Interviewer: The target is a RelE/ParE family toxin of a type II toxin-antitoxin system from Alphaproteobacteria: MRLRILPAAEDDLFAIGRYIEQSNPEAAARFIASLEERCRQLAHQPHLGPARPDIAADLRFLPHRSYLIFYRIEADVVVVVRVVHGARDVAAVFREAPSAPEPP

The starting binder is an antibody Fv: VH: QVQLQQSGADLVRPGASVKLSCTASGFTFTFSNMHWVKQRPEQGLEWIGRIFPSDGDTKYAPKFQDKATLTADTSSNTAYLQLSSLTSEDTAVYYCGRISSGASWGQGTTLTVSS VL: DIVMTQSQKLMSTSVGDRVSITCKASQIVDFYLAWYQQKPGQSPKPLIYLASNRHTGVPDRFTGSGSGTDFTLTINNVQSDDLADYFCLQRLSEPVTFGAGTKLELK

Backbone model:
């Protein structure tokens, strides 16, 4: 399947990378590369992540390190909707418009 | 340091094709949507399209669907804009960049299409 | 396509003034609105992302506000270095669309 990253997820990725960069720029690059590989896995195995219909219809998630990759399957496309730290209140994240990214 | 280095100014004849380049550094190129924008003084800014370099997925504005082709080379962190069947309407400055929270734009490439 | 309208084409001001530049979207764009500054012969410079967040290195006299369809860029204590074109863009929906720009000049 093809892979698409929505604007909110792009913003999430920038914020995560910037946060990790503050302590270790090389680790930030490695984390983003590992996340890309994880998302590529979803394109091959779209049903790998459990469903979360309690948050939103057709929403699924996949853990990656301390983060959660939230995605949907739309026809032949895996759509990454958000990438959030696992300690965050995920339901609240999906109810709110994006703002300045928060550190974990 | 985030950098987007675009190819130099070009002067081409009508009917030709041209391939403009944009080389990225300081961010993960493969996982960043790369956008292309056309600027003319009297027409303002126009979005041409974007490419996701990881899988080559593209989206074009309707007016550029038959004019522009976006490609990316992940081994060189370079995005390309190919413009075909050039006319005087293609004379413009072309920018590449990211438009997310991590916005960054190249310096622009001036294309002149003249007889 | 979402049309971005900047009704002010040209604004005359003085150093030290407060200026507000407006941008209106034809459809709701939530917070996916950005402001850019462009000086003659230069590439566009990002100022504001997600309607109200300043990019790194942008002075705090630049503030963005609004949501949905109506957005404002406010420049407090205008400096001579702030004389430029200012335009908005939305990125909620593709195609990405731009305002026509507002030129800020000295009286």
């Amino acid at each position: 399947m093809r892979l698409r990253i929505l604007p909110a997820a792009e913003d999430d990725l920038f914020a995560i990378g910037r946060y990790i960069e503050q302590s270790n720029p090389e680790a930030a690059a490695r984390f983003i590369a590992s996340l890309e590989e994880r998302c590529r896995q979803l394109a091959h195995q779209p049903h790998l992540g459990p469903a979360r219909p309690d948050i939103a219809a057709d929403l699924r998630f996949l853990p990656h390190r301390s983060y959660l990759i939230f995605y949907r399957i739309e026809a032949d496309v895996v759509v990454v909707v958000r990438v959030v730290h696992g300690a965050r209140d995920v339901a609240a994240v999906f109810r709110e418009a994006p703002s300045a990214p928060e550190p974990p | 340091q985030v950098q987007l280095q675009q190819s130099g100014a070009d002067l081409v004849r009508p009917g030709a094709s041209v391939k403009l380049s944009c080389t990225a550094s300081g961010f993960t190129f493969t996982f960043s949507n790369m956008h292309w924008v056309k600027q003319r003084p009297e027409q303002g800014l126009e979005w041409i399209g974007r490419i996701f370099p990881s899988d080559g997925d593209t989206k074009y504005a309707p007016k550029f669907q038959d004019k522009a082709t976006l490609t990316a080379d992940t081994s060189s962190n370079t995005a390309y804009l190919q413009l075909s069947s050039l006319t005087s309407e293609d004379t413009a400055v072309y920018y590449c960049g990211r438009i997310s929270s991590g916005a960054s734009w190249g310096q622009g490439t001036t294309l002149t299409v003249s007889s | 396509d979402i049309v971005m309208t900047q009704s002010q084409k040209l604004m005359s001001t003085s150093v030290g003034d407060r200026v507000s530049i407006t941008c209106k979207a034809s459809q709701i764009v939530d917070f996916y609105l950005a402001w850019y500054q462009q000086k003659p012969g230069q590439s566009p410079k990002p100022l504001i992302y997600l309607a109200s967040n300043r990019h790194t290195g942008v002075p705090d006299r630049f503030t963005g506000s609004g949501s949905g369809t109506d957005f404002t860029l406010t420049i407090n204590n205008v400096q001579s270095d702030d004389l430029a074109d200012y335009f908005c863009l939305q990125r909620l929906s593709e195609p990405v669309t731009f305002g026509a720009g507002t030129k800020l000049e000295l009286k």

Where do they meet?

Designer: On a target strand running through Arg2, Leu3, Arg4 and Ile5, and on helices carrying Pro7, Glu10, Asp11, Phe14 and Glu36. Binder residues are marked HC or LC, for heavy or light chain, and numbered sequentially along each; unmarked residues are the target's. All structures here are computed rather than measured, as is every verdict on whether an edit strengthens, weakens or preserves binding.

Interviewer: Taking the starting design as the template, what does HC serine 100 to arginine do?

Designer: It is expected to hurt. The serine only grazes Glu10 and Asp11. Arginine would complement their charge, but no reliable pose emerges, perhaps because it needs too much room.

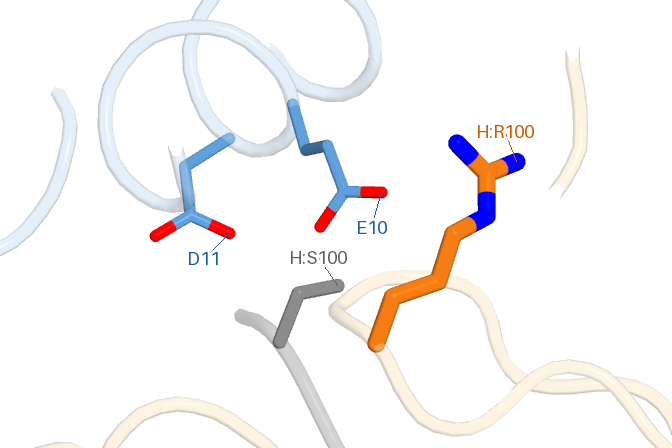
HC serine 100 to arginine near Glu10 and Asp11, with the old side chain gray, the new one orange and target residues blue. Each close-up shows one of several predicted models, with close polar atoms joined by dashes; only those that persist from model to model count as bonds in the text.

Interviewer: What about LC arginine 91 to lysine with LC glutamate 94 to aspartate?

Designer: That design is predicted to bind much more weakly, and its placement is uncertain. The original residues form salt bridges with Asp11 and Arg4, respectively. Both edits keep the charge but shorten the reach, which may matter at either position.

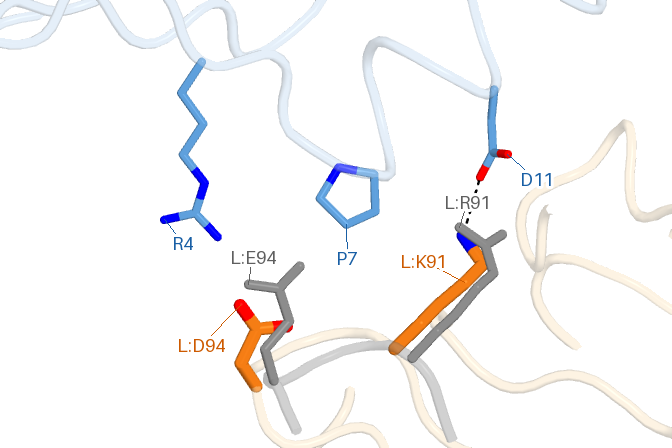
LC arginine 91 to lysine and LC glutamate 94 to aspartate, with Arg4, Pro7 and Asp11.

Interviewer: And HC serine 101 to tyrosine with LC tyrosine 49 to arginine?

Designer: Together they are expected to hurt badly, leaving no dependable pose. HC Ser101 hydrogen-bonds to Asp11 through backbone and side chain, an arrangement a ring might disrupt. LC Tyr49 has no steady contact in this template, but its edit could contribute.

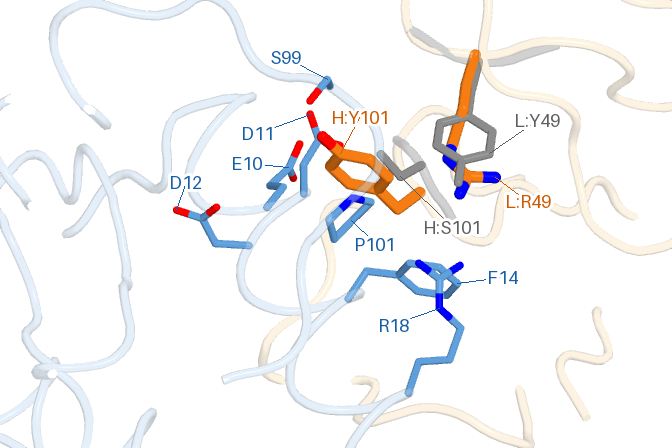
HC serine 101 to tyrosine and LC tyrosine 49 to arginine, overlaid on the template's pose near Asp11, Phe14 and Arg18.

Interviewer: How does LC tyrosine 32 to phenylalanine fare?

Designer: It is predicted to bind more tightly and becomes the template. The tyrosine rests against Pro7; phenylalanine also reaches Ala8 and Pro98, while LC Leu50 gains contact with Asp11. Shedding the hydroxyl plausibly suits those nonpolar prolines and alanine.

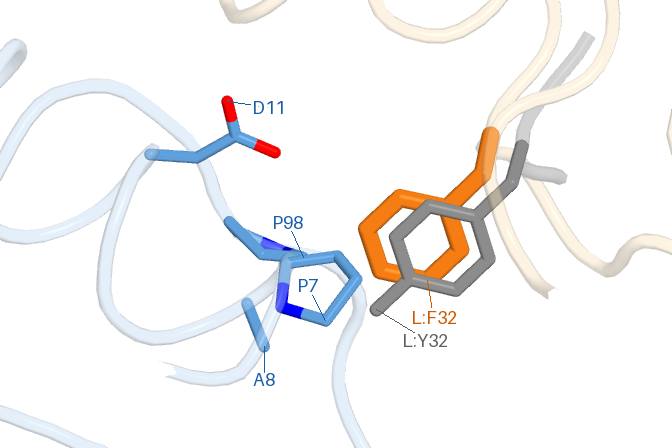
LC tyrosine 32 to phenylalanine among Pro7, Ala8, Asp11 and Pro98.

Interviewer: What happens with HC aspartate 57 to glutamate plus LC leucine 50 to phenylalanine?

Designer: Much weaker binding is predicted, without a settled pose. HC Asp57 pairs with Arg2 and LC Leu50 lies against Asp11. Both side chains grow, and their effects can't be separated.

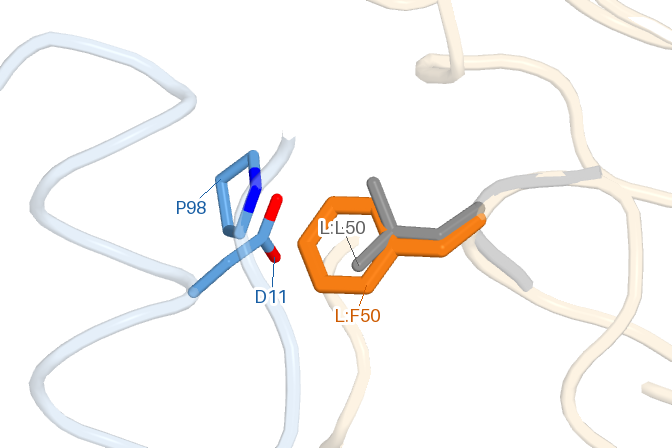
LC leucine 50 to phenylalanine, overlaid on the template's pose near Asp11 and Pro98.

Interviewer: LC histidine 55 to arginine?

Designer: It is expected to hurt. Neither residue touches the target consistently, so the contacts offer no explanation.

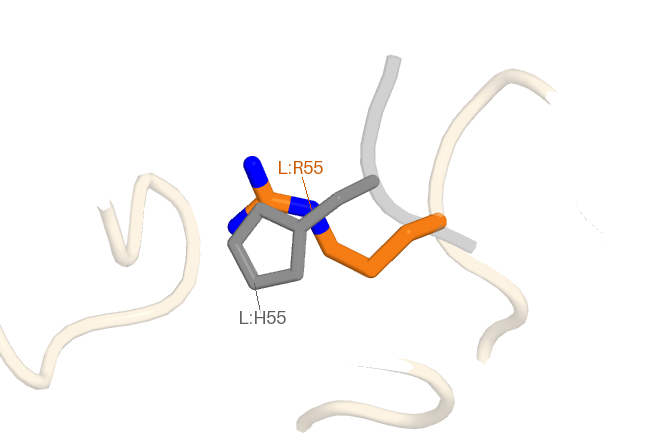
LC histidine 55 to arginine, with no target residue close enough to draw.

Interviewer: Suppose HC serine 32 to glycine accompanies HC aspartate 57 to glutamate.

Designer: The design is predicted to bind far more weakly and can't be placed reliably. HC Ser32 has no lasting contact, whereas HC Asp57 bridges to Arg2. The longer acid appears in both this design and an earlier loser, making it a suspect, though it is never tried alone.

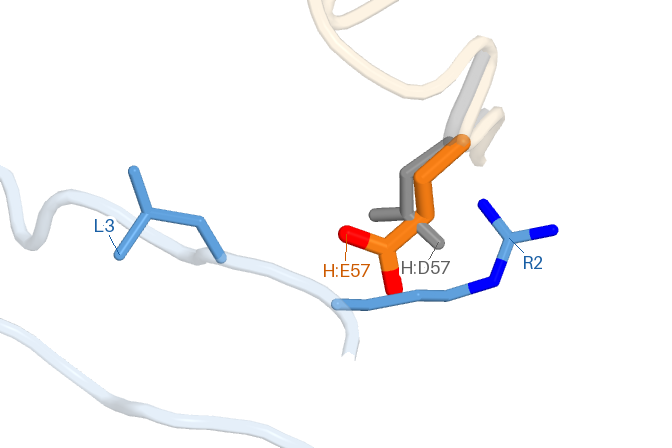
HC aspartate 57 to glutamate, overlaid on the template's pose beside Arg2 and Leu3.

Interviewer: And HC serine 32 to glycine with HC glycine 102 to serine?

Designer: That pair is expected to hurt greatly, again with an uncertain pose. The only contact at stake is HC Gly102 brushing Phe14. Adding or removing glycine changes backbone freedom, so loop shape may be responsible.

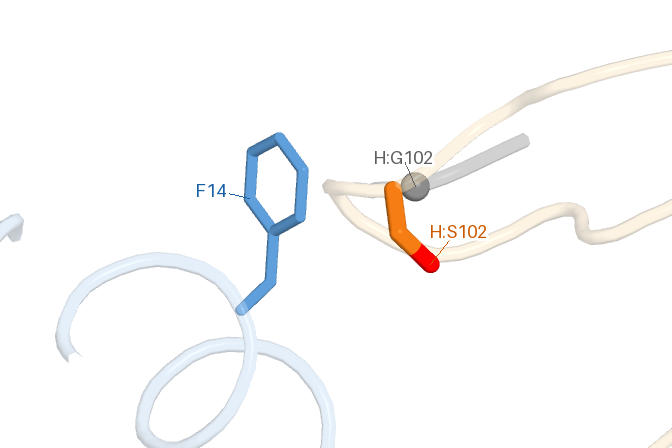
HC glycine 102 to serine beside Phe14.

Interviewer: What of HC serine 101 to phenylalanine with LC leucine 92 to serine?

Designer: Binding is predicted to be much weaker, with no trustworthy pose. HC Ser101 hydrogen-bonds to Asp11 and sits against Phe14; LC Leu92 merely skims Pro7. Neither aromatic tried at HC 101 can be blamed alone, but both may crowd a spot suited to serine.

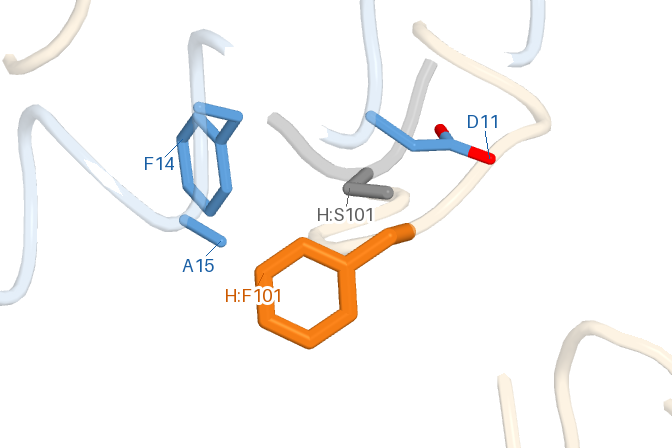
HC serine 101 to phenylalanine near Asp11, Phe14 and Ala15.

Interviewer: How about HC asparagine 33 to glutamine?

Designer: This design is predicted to bind much more tightly, and it takes over as the template. Asparagine hydrogen-bonds to Glu10, whereas the longer glutamine leans on Pro7, and the pose shifts. HC Phe52 trades Leu3 and Ile5 for Arg4, HC Ser54 hydrogen-bonds to the Leu3 backbone, and HC Asp55 gains a salt bridge with Arg4. HC Arg50 also no longer sits near Arg4's like charge. The benefit probably comes from this wider rearrangement.

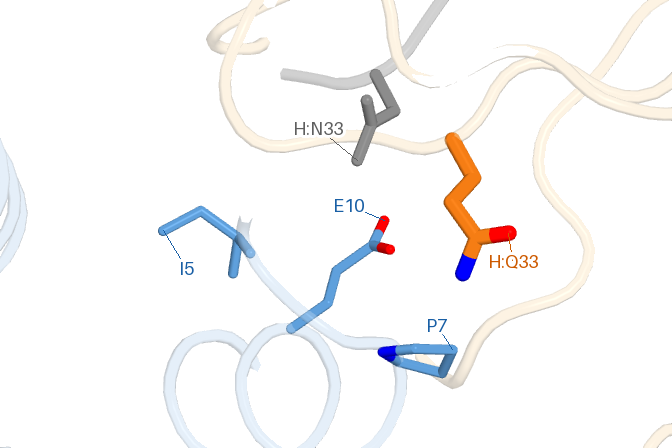
HC asparagine 33 to glutamine with Ile5, Pro7 and Glu10.

Interviewer: What does HC serine 32 to glycine do alongside LC leucine 50 to phenylalanine?

Designer: The combination is expected to help, and both edits enter the template. The glycine lightly touches Ile5 as well as Glu10, and the phenylalanine presses against Asp11, which leucine now only grazes. HC Arg98 gains a salt bridge with Glu10, though HC Ser101 loses some packing against Asp11. Each edit featured in losing designs earlier, so partner edits or the shifted pose may make the difference.

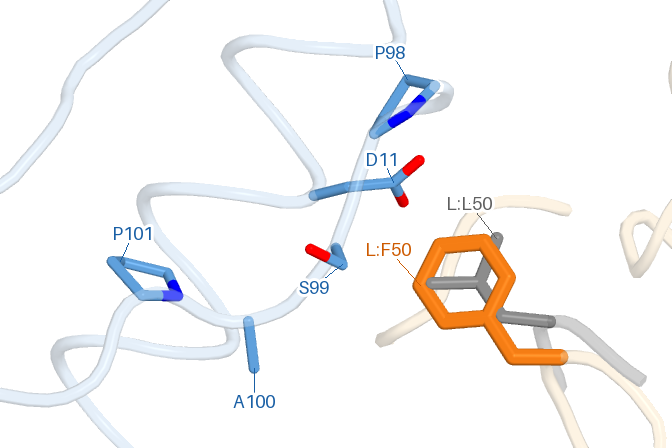
LC leucine 50 to phenylalanine near Asp11, Pro98 and Ser99.

Interviewer: And HC serine 100 to aspartate with LC phenylalanine 50 to tryptophan?

Designer: They are expected to hurt severely, and the pose becomes unreliable. HC Ser100 now hydrogen-bonds to Glu10, which could repel an aspartate. Tryptophan might also be too large beside Asp11.

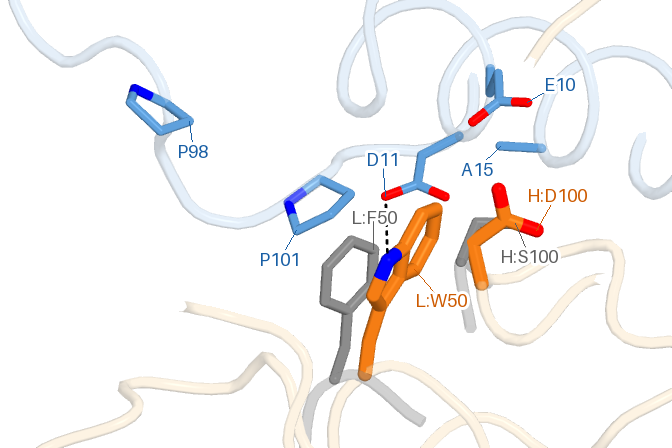
LC phenylalanine 50 to tryptophan and HC serine 100 to aspartate, near Glu10, Asp11 and Pro98.

Interviewer: HC glycine 102 to aspartate with LC phenylalanine 32 to methionine?

Designer: Weaker binding is predicted. Aspartate makes fuller contact with Phe14, methionine keeps Pro98, and LC Phe50 picks up Ser99, but HC Ser100 stops packing against Glu10. A charge beside an aromatic ring may be a poor trade, or methionine may fit proline less well.

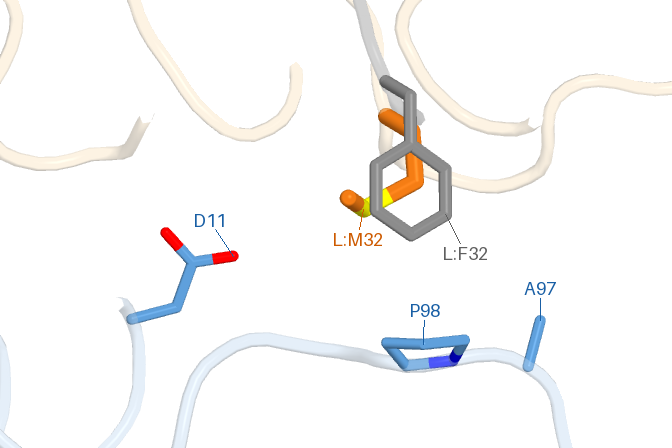
LC phenylalanine 32 to methionine near Asp11, Ala97 and Pro98.

Interviewer: What follows from HC phenylalanine 31 to leucine with HC glycine 32 to serine?

Designer: The design is predicted to bind far more weakly. The phenylalanine spans Leu3, Ile5, Glu36, Cys39 and Arg40; leucine misses Cys39 and Arg40, suggesting it underfills the pocket. The restored serine loses the light touch on Ile5. Gone too are HC Arg98's bridge to Glu10 and LC Arg54's backbone hydrogen bond to Arg18.

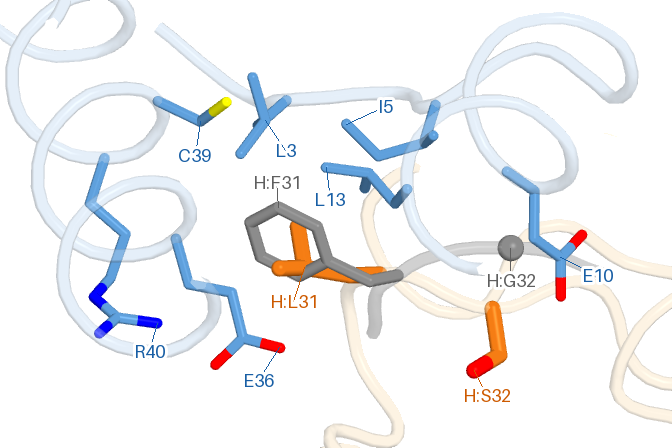
HC phenylalanine 31 to leucine and HC glycine 32 to serine, with Leu3, Ile5, Glu10, Glu36, Cys39 and Arg40.

Interviewer: HC aspartate 55 to tyrosine?

Designer: That edit alone is expected to hurt a great deal, with no convincing pose. The aspartate lies against Arg2, hydrogen-bonds to it through backbone and forms a salt bridge with Arg4. Losing a negative charge by these arginines is the likely cost.

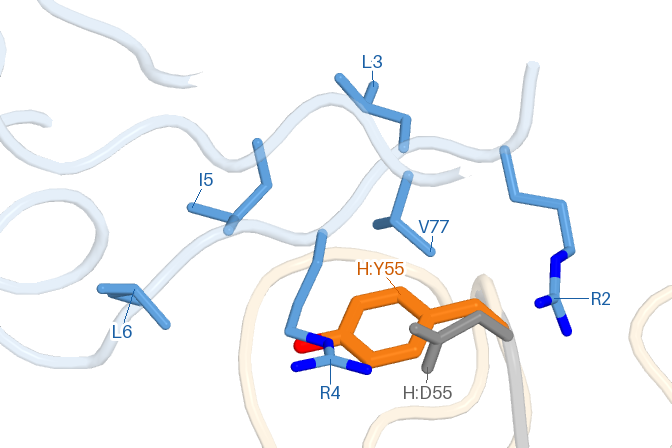
HC aspartate 55 to tyrosine, overlaid on the template's pose beside Arg2, Leu3 and Arg4.

Interviewer: What about HC phenylalanine 52 to aspartate with LC arginine 91 to leucine?

Designer: Predicted binding is much weaker, and the placement is unresolved. One edit removes a ring lying against Arg4 and Leu6, the other the charge paired with Asp11. Either loss could matter.

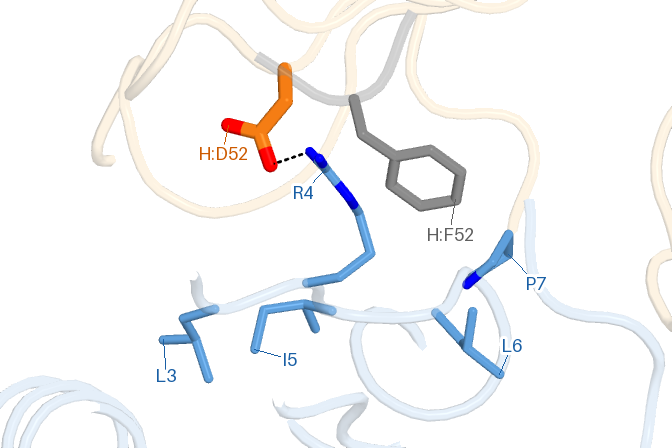
HC phenylalanine 52 to aspartate beside Arg4, Ile5 and Leu6.

Interviewer: And HC aspartate 55 to leucine with LC phenylalanine 31 to tyrosine?

Designer: These are expected to hurt substantially. Leucine gives up Arg2 and Arg4 for Leu3 and Arg40, while tyrosine reaches Ala97 and Pro98 from a position previously without steady contact. The pose shifts: HC Phe31 leaves Leu3 and gains Phe14 and Ile32, and HC Thr28 loses Glu36. The missing acid again seems a plausible cause.

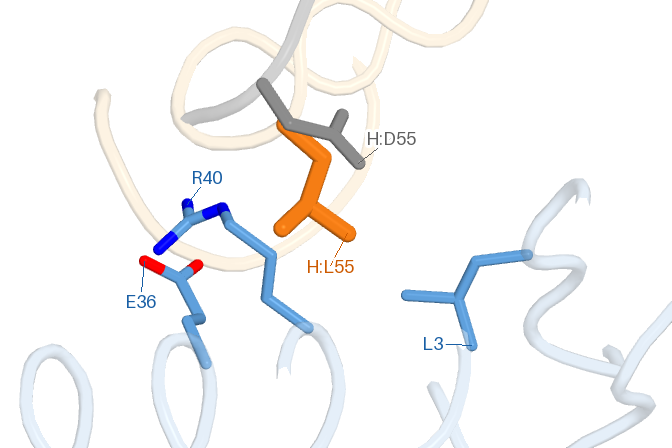
HC aspartate 55 to leucine near Leu3, Glu36 and Arg40, with the old binder overlaid on the new pose.

Interviewer: Which design comes out best overall?

Designer: The one combining LC tyrosine 32 to phenylalanine, HC asparagine 33 to glutamine, HC serine 32 to glycine and LC leucine 50 to phenylalanine. It is predicted to bind much more tightly than the start, with a confidently modelled interface.

Its sequence is: VH: QVQLQQSGADLVRPGASVKLSCTASGFTFTFGQMHWVKQRPEQGLEWIGRIFPSDGDTKYAPKFQDKATLTADTSSNTAYLQLSSLTSEDTAVYYCGRISSGASWGQGTTLTVSS VL: DIVMTQSQKLMSTSVGDRVSITCKASQIVDFFLAWYQQKPGQSPKPLIYFASNRHTGVPDRFTGSGSGTDFTLTINNVQSDDLADYFCLQRLSEPVTFGAGTKLELK

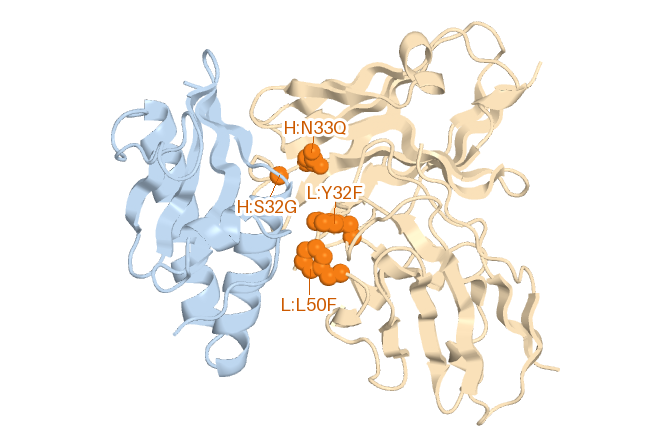
The final complex, with the target pale blue, the binder pale orange and side chains differing from the start as orange spheres.

Interviewer: So what does this target want from a binder?

Designer: The predictions favor matched charges: HC Asp55 and HC Asp57 by Arg4, HC Arg98 by Glu10, and LC Arg91 by Asp11. They favor small hydroxyl side chains at HC 100 and 101 for hydrogen bonds to those acids, and glutamine at HC 33 against Pro7. Phenylalanines supply much of the packing, with HC 31 between strand and helix, HC 52 on Arg4 and Leu6, LC 32 on Pro98 and LC 50 on Asp11.

They argue against removing the acid at HC 55 or putting arginine at HC 100 or LC 55. More tentatively, since the edits come in pairs, they discourage shrinking HC Phe31, replacing HC Gly102, placing rings at HC 101, or resizing salt-bridge partners even with the charge preserved.